Designing a minibinder for phosphopantetheine adenylyltransferase

Target, from Rhizobium meliloti: MTTAFYPGSFDPITNGHLDVLVQALNVAAKVIVAIGVHPGKAPLFSFDERADLIRAALEETLPERAADISVVSFDNLVVDAAREHGARLLVRGLRDGTDLDYEMQMAGMNRQMAPDIQTLFLPAGTASRPITATLVRQIAAMGGDVSAFVPGAVHQALQAKRK

Starting binder, 90 residues: NYRAEIAEAFVSDDLNVIAKRLALVMQRISFDDVDDPDLIEFAIEAAKAILKYGNKGDLKGLKKEVKKEYKKILPDDEDEEVKKTLKKIQ

Modelled complex:
């Protein structure tokens, strides 16, 4: 049985992220949702807030698998972070052909640095493809309605951030 | 400035250091959902250069190719930080 490492900012988790997470849980016994720390950039949600939202989203969608995820942070190379947590499978979501070209180059470099870690690409569902966390944050900051793009708990948390 | 960060990754004589630095910058670009086609193309070409020239141990060819790709995306008015980075990539 294998542990998958699913990295991203998750600021916040979107319906696109959740779709990929559910797919990852279909092919791995456990999934580590790994929040990348970006020095010099303040996130909208704290680590604890993002972890809570990820768990709430999974509880809404696939509660029987909620115990099979853990949420961690990392600030180093994704292959080094994956090794530190005993994961041999690195999961990346793909939205379109531009994502593929970029992700293939990253996977090539990661393979050279860590041949024991495999990269698995999971396609985003058609309805999820246009939606990034950055776009969600931008629309919400302008007072736009993002309820179609994020889990319910995330929508409520975004509204609370506006005060 | 991610453009400069990619170029700065190549300021080293150690191919392993270069590869690790570029990989870190590329993962941050990915996590930030950056919508800058020139940056994305530069990152892709820089990674291809590592895979092409690094496997051959051709550090000089690698740095020459990356300088060429970086210059393609520079504005007409180069700032001093960009010039400094180009000079460092020997």
């Amino acid at each position: 049985m294998t542990t998958a490492f699913y990295p991203g900012s998750f600021d916040p988790i979107t319906n696109g992220h959740l779709d990929v997470l559910v797919q990852a849980l279909n092919v791995a016994a456990k999934v580590i949702v790994a929040i990348g720390v970006h020095p010099g950039k303040a996130p909208l949600f704290s680590f604890d807030e993002r972890a809570d939202l990820i768990r709430a989203a999974l509880e809404e969608t696939l509660p029987e698998r909620a115990a099979d995820i853990s949420v961690v942070s990392f600030d180093n190379l994704v292959v080094d972070a994956a090794r530190e947590h005993g994961a041999r499978l690195l999961v990346r979501g793909l939205r379109d052909g531009t994502d593929l070209d970029y992700e293939m180059q990253m996977a090539g470099m990661n393979r050279q640095m860590a041949p024991d870690i495999q990269t698995l690409f999971l396609p985003a569902g058609t309805a999820s493809r246009p939606i990034t966390a950055t776009l969600v944050r931008q629309i919400a900051a302008m007072g736009g309605d993002v309820s179609a793009f994020v889990p319910g708990a995330v929508h409520q948390a975004l509204q609370a951030k506006r005060k | 400035n991610y453009r400069a960060e990619i170029a700065e990754a190549f300021v080293s004589d150690d191919l392993n250091v270069i590869a690790k630095r570029l990989a870190l910058v590329m993962q941050r670009i990915s996590f930030d959902d950056v919508d800058d086609p020139d940056l994305i193309e530069f990152a892709i070409e820089a990674a291809k250069a590592i895979l092409k020239y690094g496997n051959k141990g051709d550090l000089k060819g690698l740095k020459k190719e990356v300088k060429k790709e970086y210059k393609k995306i520079l504005p007409d008015d180069e700032d001093e930080e960009v010039k400094k980075t180009l000079k460092k990539i020997q």

The binder meets the target mainly through its second and third helices. They cover a helical face bearing target Y102, Q105, M106, M109 and M113, and the second helix also reaches target loops around S9, H38 and L77. All structures and binding effects here are model predictions, not experimental findings.

Each variant is built on the running best, initially the starting binder, and compared with it. Edits always refer to binder residues.

Is binding better after N16->D? Prediction: not better; about the same. Neither side chain makes steady contact with the target from this spot in helix 2, so the added charge has no obvious partner. The edit is not kept.

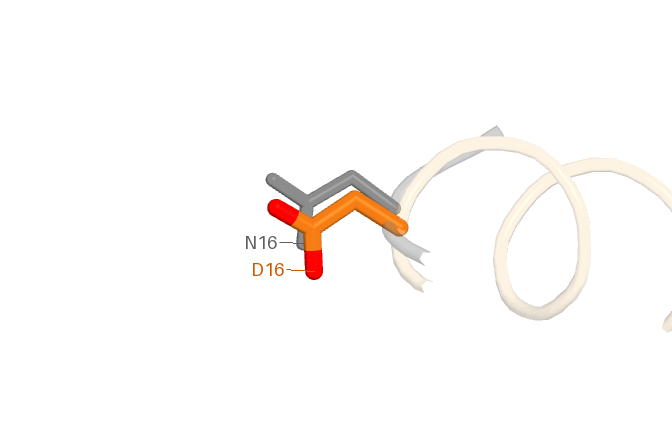
N16->D, with no target residue near enough to draw; close-ups show old side chains in gray, new ones in orange and target residues in blue. The close-ups each come from a single predicted structure, whose polar contacts are dashed; the text follows the consensus of the predictions, so the two can differ.

Would you expect V17->E to destabilise the complex? Prediction: no, stability likely stays the same. This neighbouring position also lacks a lasting target contact, whether hydrophobic or acidic. The starting binder remains the running best.

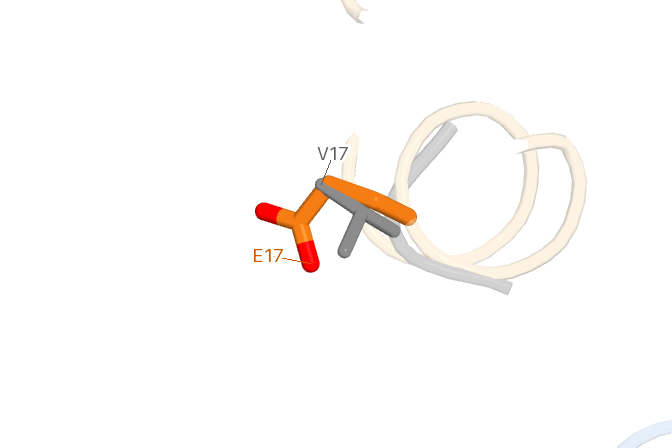
V17->E, with no target residue close enough to show.

What happens to binding if we go with L24->K? Prediction: nothing really; it's roughly unchanged. In helix 2, leucine only grazes target N76 and L77, whereas lysine hydrogen-bonds to the backbone of target D75. An exposed hydrogen bond competes with water, which may explain the lack of gain. Leucine stays.

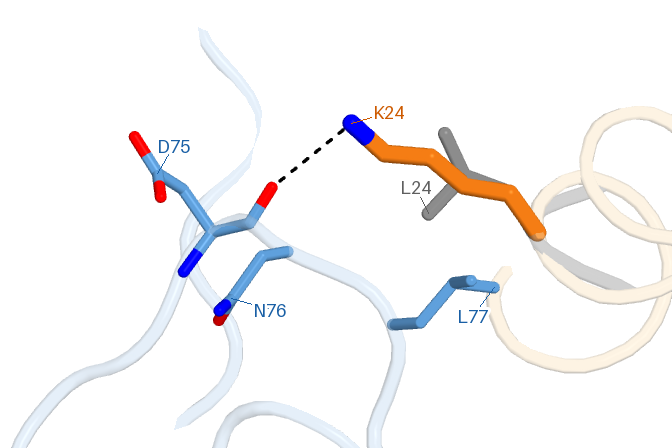
L24->K beside target D75, N76 and L77.

Is binding better after D33->N? Prediction: no, it is essentially unchanged. Both versions of this loop residue rest against target T132 and T134 and hydrogen-bond to T134, though asparagine loses the bond to its backbone. That bond and the negative charge seem dispensable. The edit is set aside.

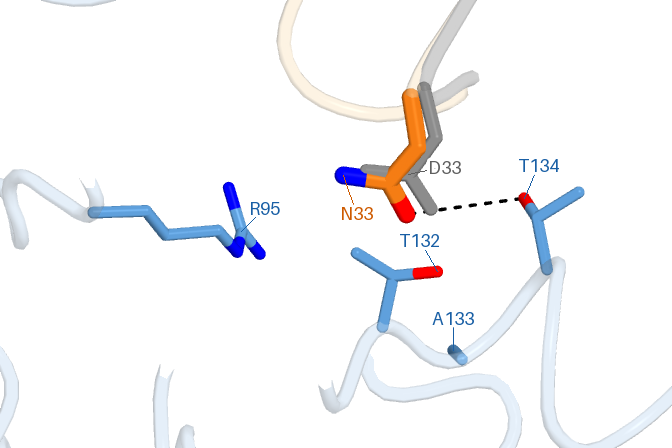
D33->N with target R95, T132, A133 and T134.

Would you expect A19->K to destabilise the complex? Prediction: no, stability likely holds level. Alanine in helix 2 just brushes target M109, and lysine instead hydrogen-bonds to target Q112. The polar contact brings no evident benefit and is not kept.

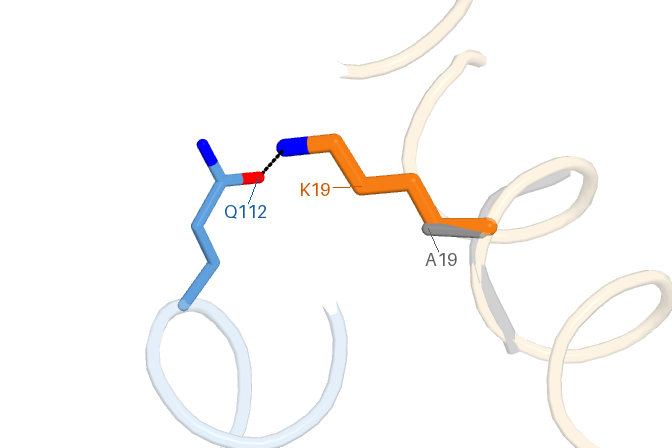
A19->K next to target Q112.

What happens to binding with I29->L + E45->F + Y53->G + G54->I? Prediction: it stays roughly the same. Position 29 in helix 2 loosens its contact with target Y102. In helix 3, positions 45 and 53 remain out of contact, and I54 only skims target Q112. Binder K48 gains a salt bridge to target D101 and binder L51 meets target M109, but binder I44 leaves target Q105. Gains and losses may cancel, and none of these edits is kept.

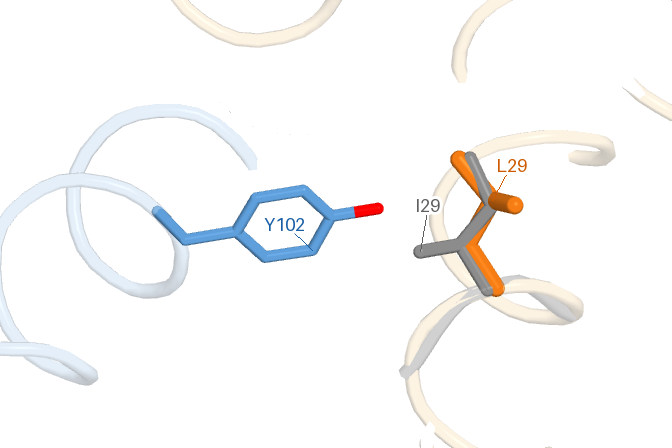
I29->L beside target Y102.

Is binding better after I40->Y? Prediction: not better; much the same. Both side chains lie against target Y102 from helix 3, so the aromatic ring finds no new partner. A salt bridge appears between binder D33 and target R95 without evident gain. Isoleucine stays.

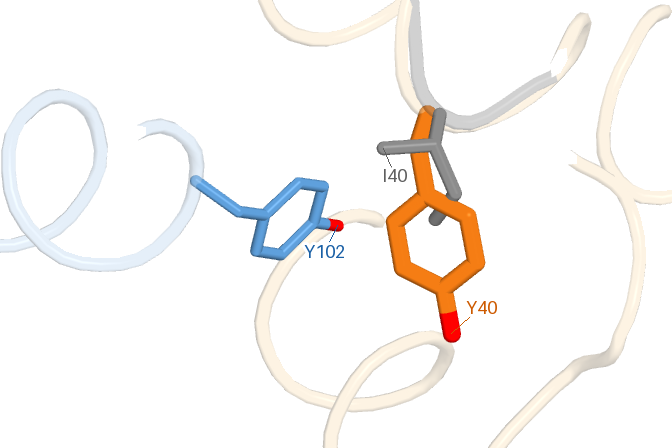
I40->Y beside target Y102.

Would you expect L51->E to destabilise the complex? Prediction: no, stability is likely unchanged. Leucine in helix 3 has only glancing contact with target Q105 and Q112, so there is probably little to lose when glutamate makes none. Binder D32 also loses its hydrogen bond to target H38, at no apparent cost. The edit is dropped.

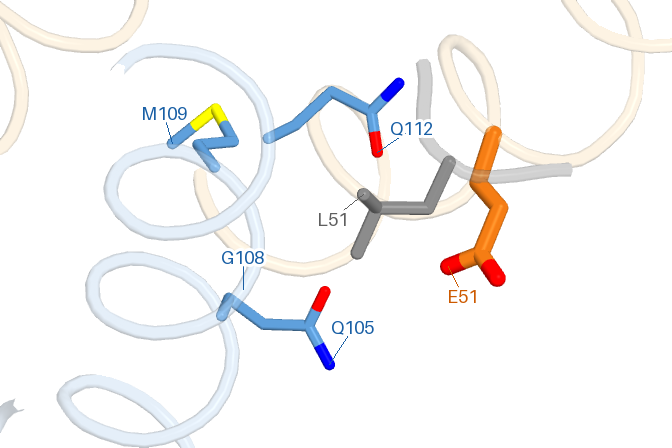
L51->E near target Q105, G108, M109 and Q112.

What happens to binding if we go with A19->L? Prediction: it improves. Where alanine hardly reached target M109, leucine nestles against target M109, Q112 and M113, and binder L51 now meets M109 too. Since lysine here gave no gain, the benefit probably comes from covering the methionines with a well-fitting hydrophobic side chain. This variant becomes the running best.

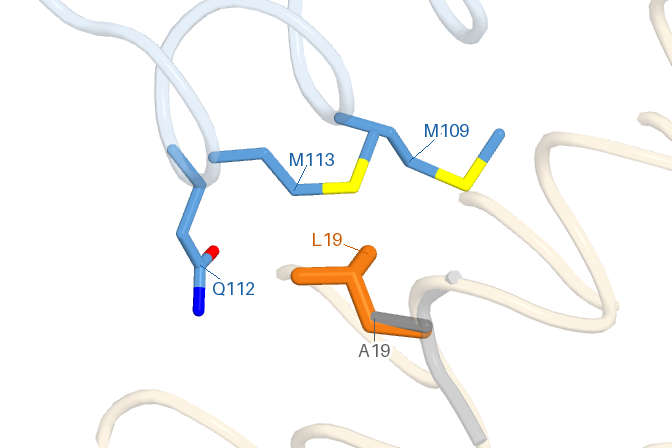
A19->L with target M109, Q112 and M113.

Is binding better after L22->F + L24->I + M26->H + F31->N? Prediction: no, it's worse. Within helix 2, F22 keeps contact with target M109, I24 settles against target N76 and L77, and H26 adds a hydrogen bond to target Y102. However, N31 gives up phenylalanine's contacts with target P7, G36 and F74, and binder D33 loses its hydrogen bonds to target T134. Polar groups at the formerly hydrophobic positions 26 and 31 are plausible causes, though neither is tested alone. The variant is discarded.

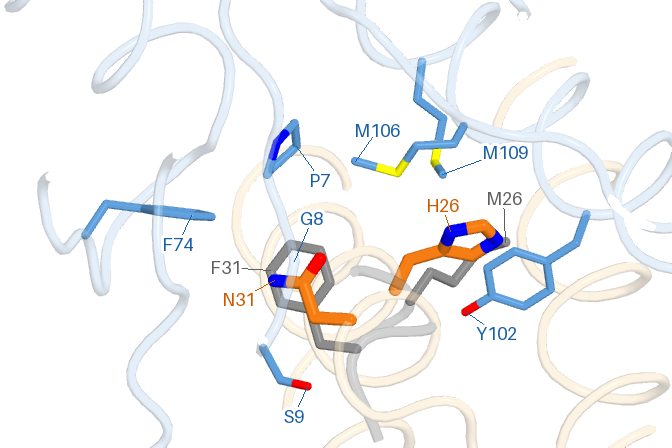
F31->N and M26->H among target P7, G8, S9, F74, Y102, M106 and M109.

Would you expect L19->M + A23->P + A47->S + K48->R to destabilise the complex? Prediction: yes, it is likely destabilised severely. M19 loses leucine's hold on target M109, Q112 and M113, and P23 touches target M109 in place of M113. In helix 3, S47 keeps alanine's partners while R48 eases away from target Q105. Proline lacks the backbone NH that a helix needs, so it may distort helix 2. That would fit the contacts also lost by binder K20, L22 and M26, but no single edit can be blamed. None is kept.

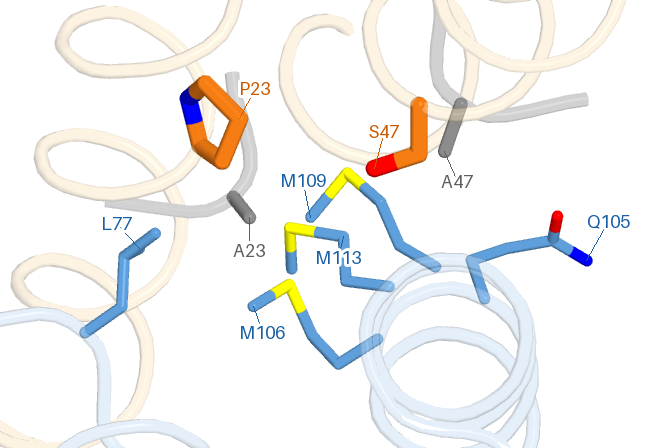
A23->P and A47->S with target L77, Q105, M106, M109 and M113.

What happens to binding with S30->K? Prediction: very little changes. Serine in helix 2 hydrogen-bonds to target R92. Lysine instead forms a salt bridge with target D99 and leans on target Y102, but it also approaches the positive target R95. Attraction and repulsion may offset each other, and binder D32 and D33 each lose a hydrogen bond to target T134. The running best is unchanged.

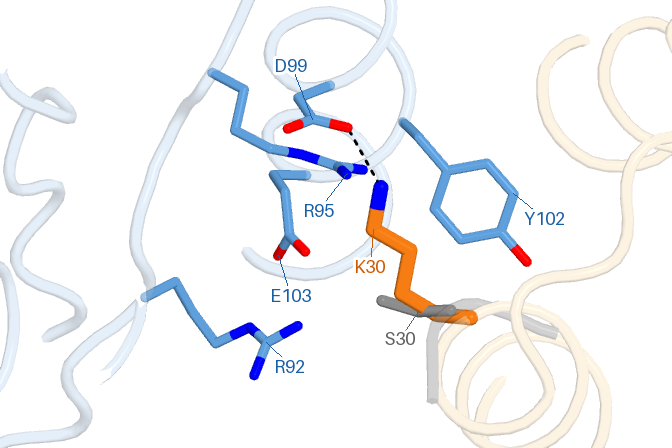
S30->K among target R92, R95, D99, Y102 and E103.

Is binding better after L19->M + L22->N + M26->I + F31->D? Prediction: no, it's far worse. Along helix 2, M19 retains only a faint touch on target Q112 and N22 withdraws from target M109, while I26 keeps methionine's partners. D31 gains a salt bridge to target R92 but abandons target P7, G36 and F74. The combined loss of hydrophobic contact probably outweighs the new charge pair. These edits are dropped.

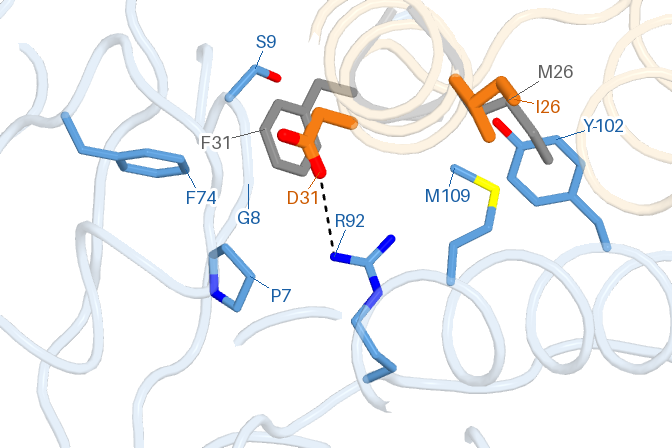
F31->D and M26->I with target P7, G8, S9, F74, R92, Y102 and M109.

Would you expect S30->K + F31->L + D33->G + N55->P to destabilise the complex? Prediction: no, the complex is likely stabilised. K30 exchanges serine's bond to target R92 for salt bridges with target D99 and E103, though target R95 remains close. L31 is smaller than phenylalanine but still hydrophobic, and keeps contact with target G8 and G36. G33 gives up the hydrogen bonds to target T134, and P55 in helix 3 just grazes target Q112. S30->K alone gave no gain, so the other edits or their combination must matter, but the contacts do not show how. All four carry forward into the new running best.

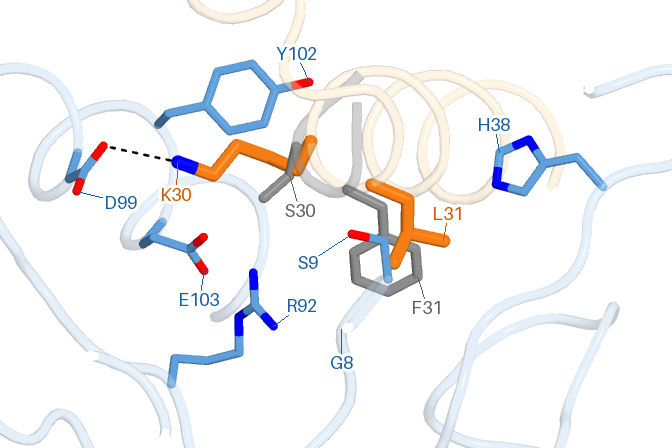
F31->L and S30->K with target G8, S9, H38, R92, D99, Y102 and E103.

What happens to binding if we go with D32->L? Prediction: it gets weaker. Aspartate, at the end of helix 2, lies against target K41. Leucine touches both target H38 and K41 and forms a backbone hydrogen bond to K41, so lost contact is not the explanation. A negative charge may simply suit this polar, positive patch better. Aspartate stays.

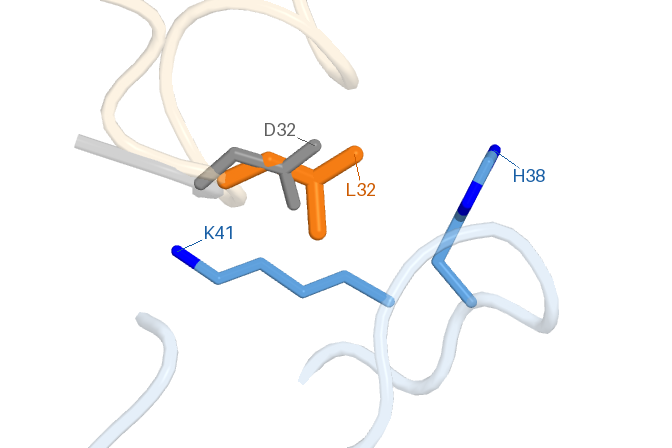
D32->L beside target H38 and K41.

Is binding better after M26->V + Q27->W + R28->Q + I40->V? Prediction: no, it's much worse. V26 no longer reaches target M106. W27 trades glutamine's hydrogen bonds to the backbone of target N76 and V78 for bulky contacts that include target P7, R92, M106 and N110. Q28 adds a hydrogen bond to target H38, and V40 stays on target Y102. Meanwhile, binder L19 slips off target M109 and M113. The tryptophan may push helix 2 out of position, although its effect is not isolated. The variant is not kept.

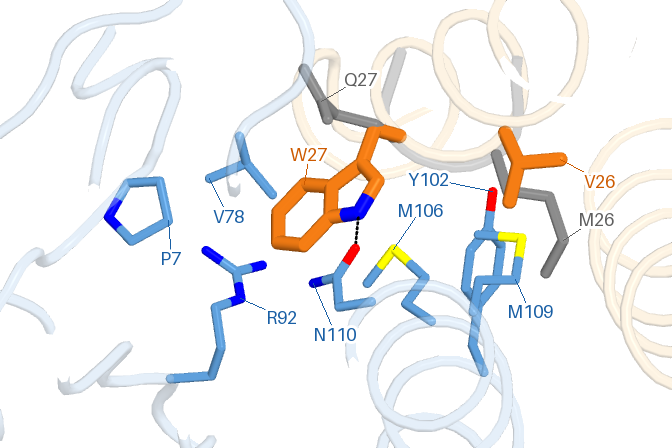
Q27->W and M26->V among target P7, V78, R92, Y102, M106, M109 and N110.

The best design overall carries A19->L + S30->K + F31->L + D33->G + N55->P. It is predicted to bind better than the starting binder, and its interface is modelled with confidence.

Final binder: NYRAEIAEAFVSDDLNVILKRLALVMQRIKLDGVDDPDLIEFAIEAAKAILKYGPKGDLKGLKKEVKKEYKKILPDDEDEEVKKTLKKIQ

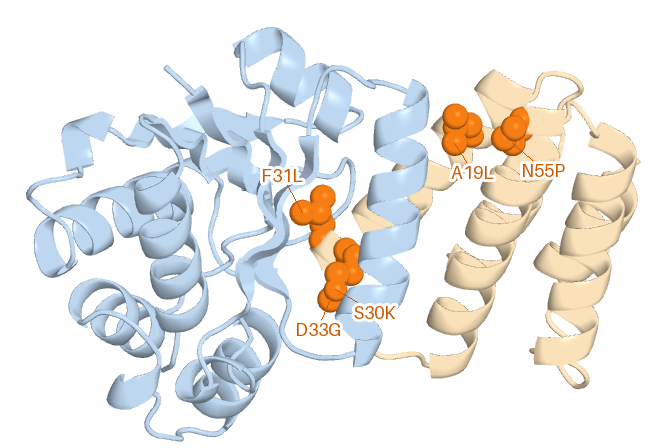
The final complex, with the target in pale blue, the binder in pale orange and side chains that differ from the start as orange spheres.

The predictions favor hydrophobic cover over target Y102, M106, M109 and M113. Leucine at binder position 19 has the clearest support. Binder L22, A23 and M26 continue that surface along helix 2, backed by I40, I44, A47 and L51 in helix 3.

Around this core, the favored design has binder Q27 bonding to the backbone of target N76 and V78, a hydrophobic residue at 31 against target G8 and G36, and aspartate at 32 beside target K41. Binder K30 pairs with target D99 and E103, but is part of a predicted gain only alongside other edits.

The predictions argue against leucine at binder position 32. Less directly, because the edits came in groups, they disfavor polar residues at 22, 26 and 31, proline at 23 and tryptophan at 27. Extra polar contacts at the rim do little on their own for predicted binding.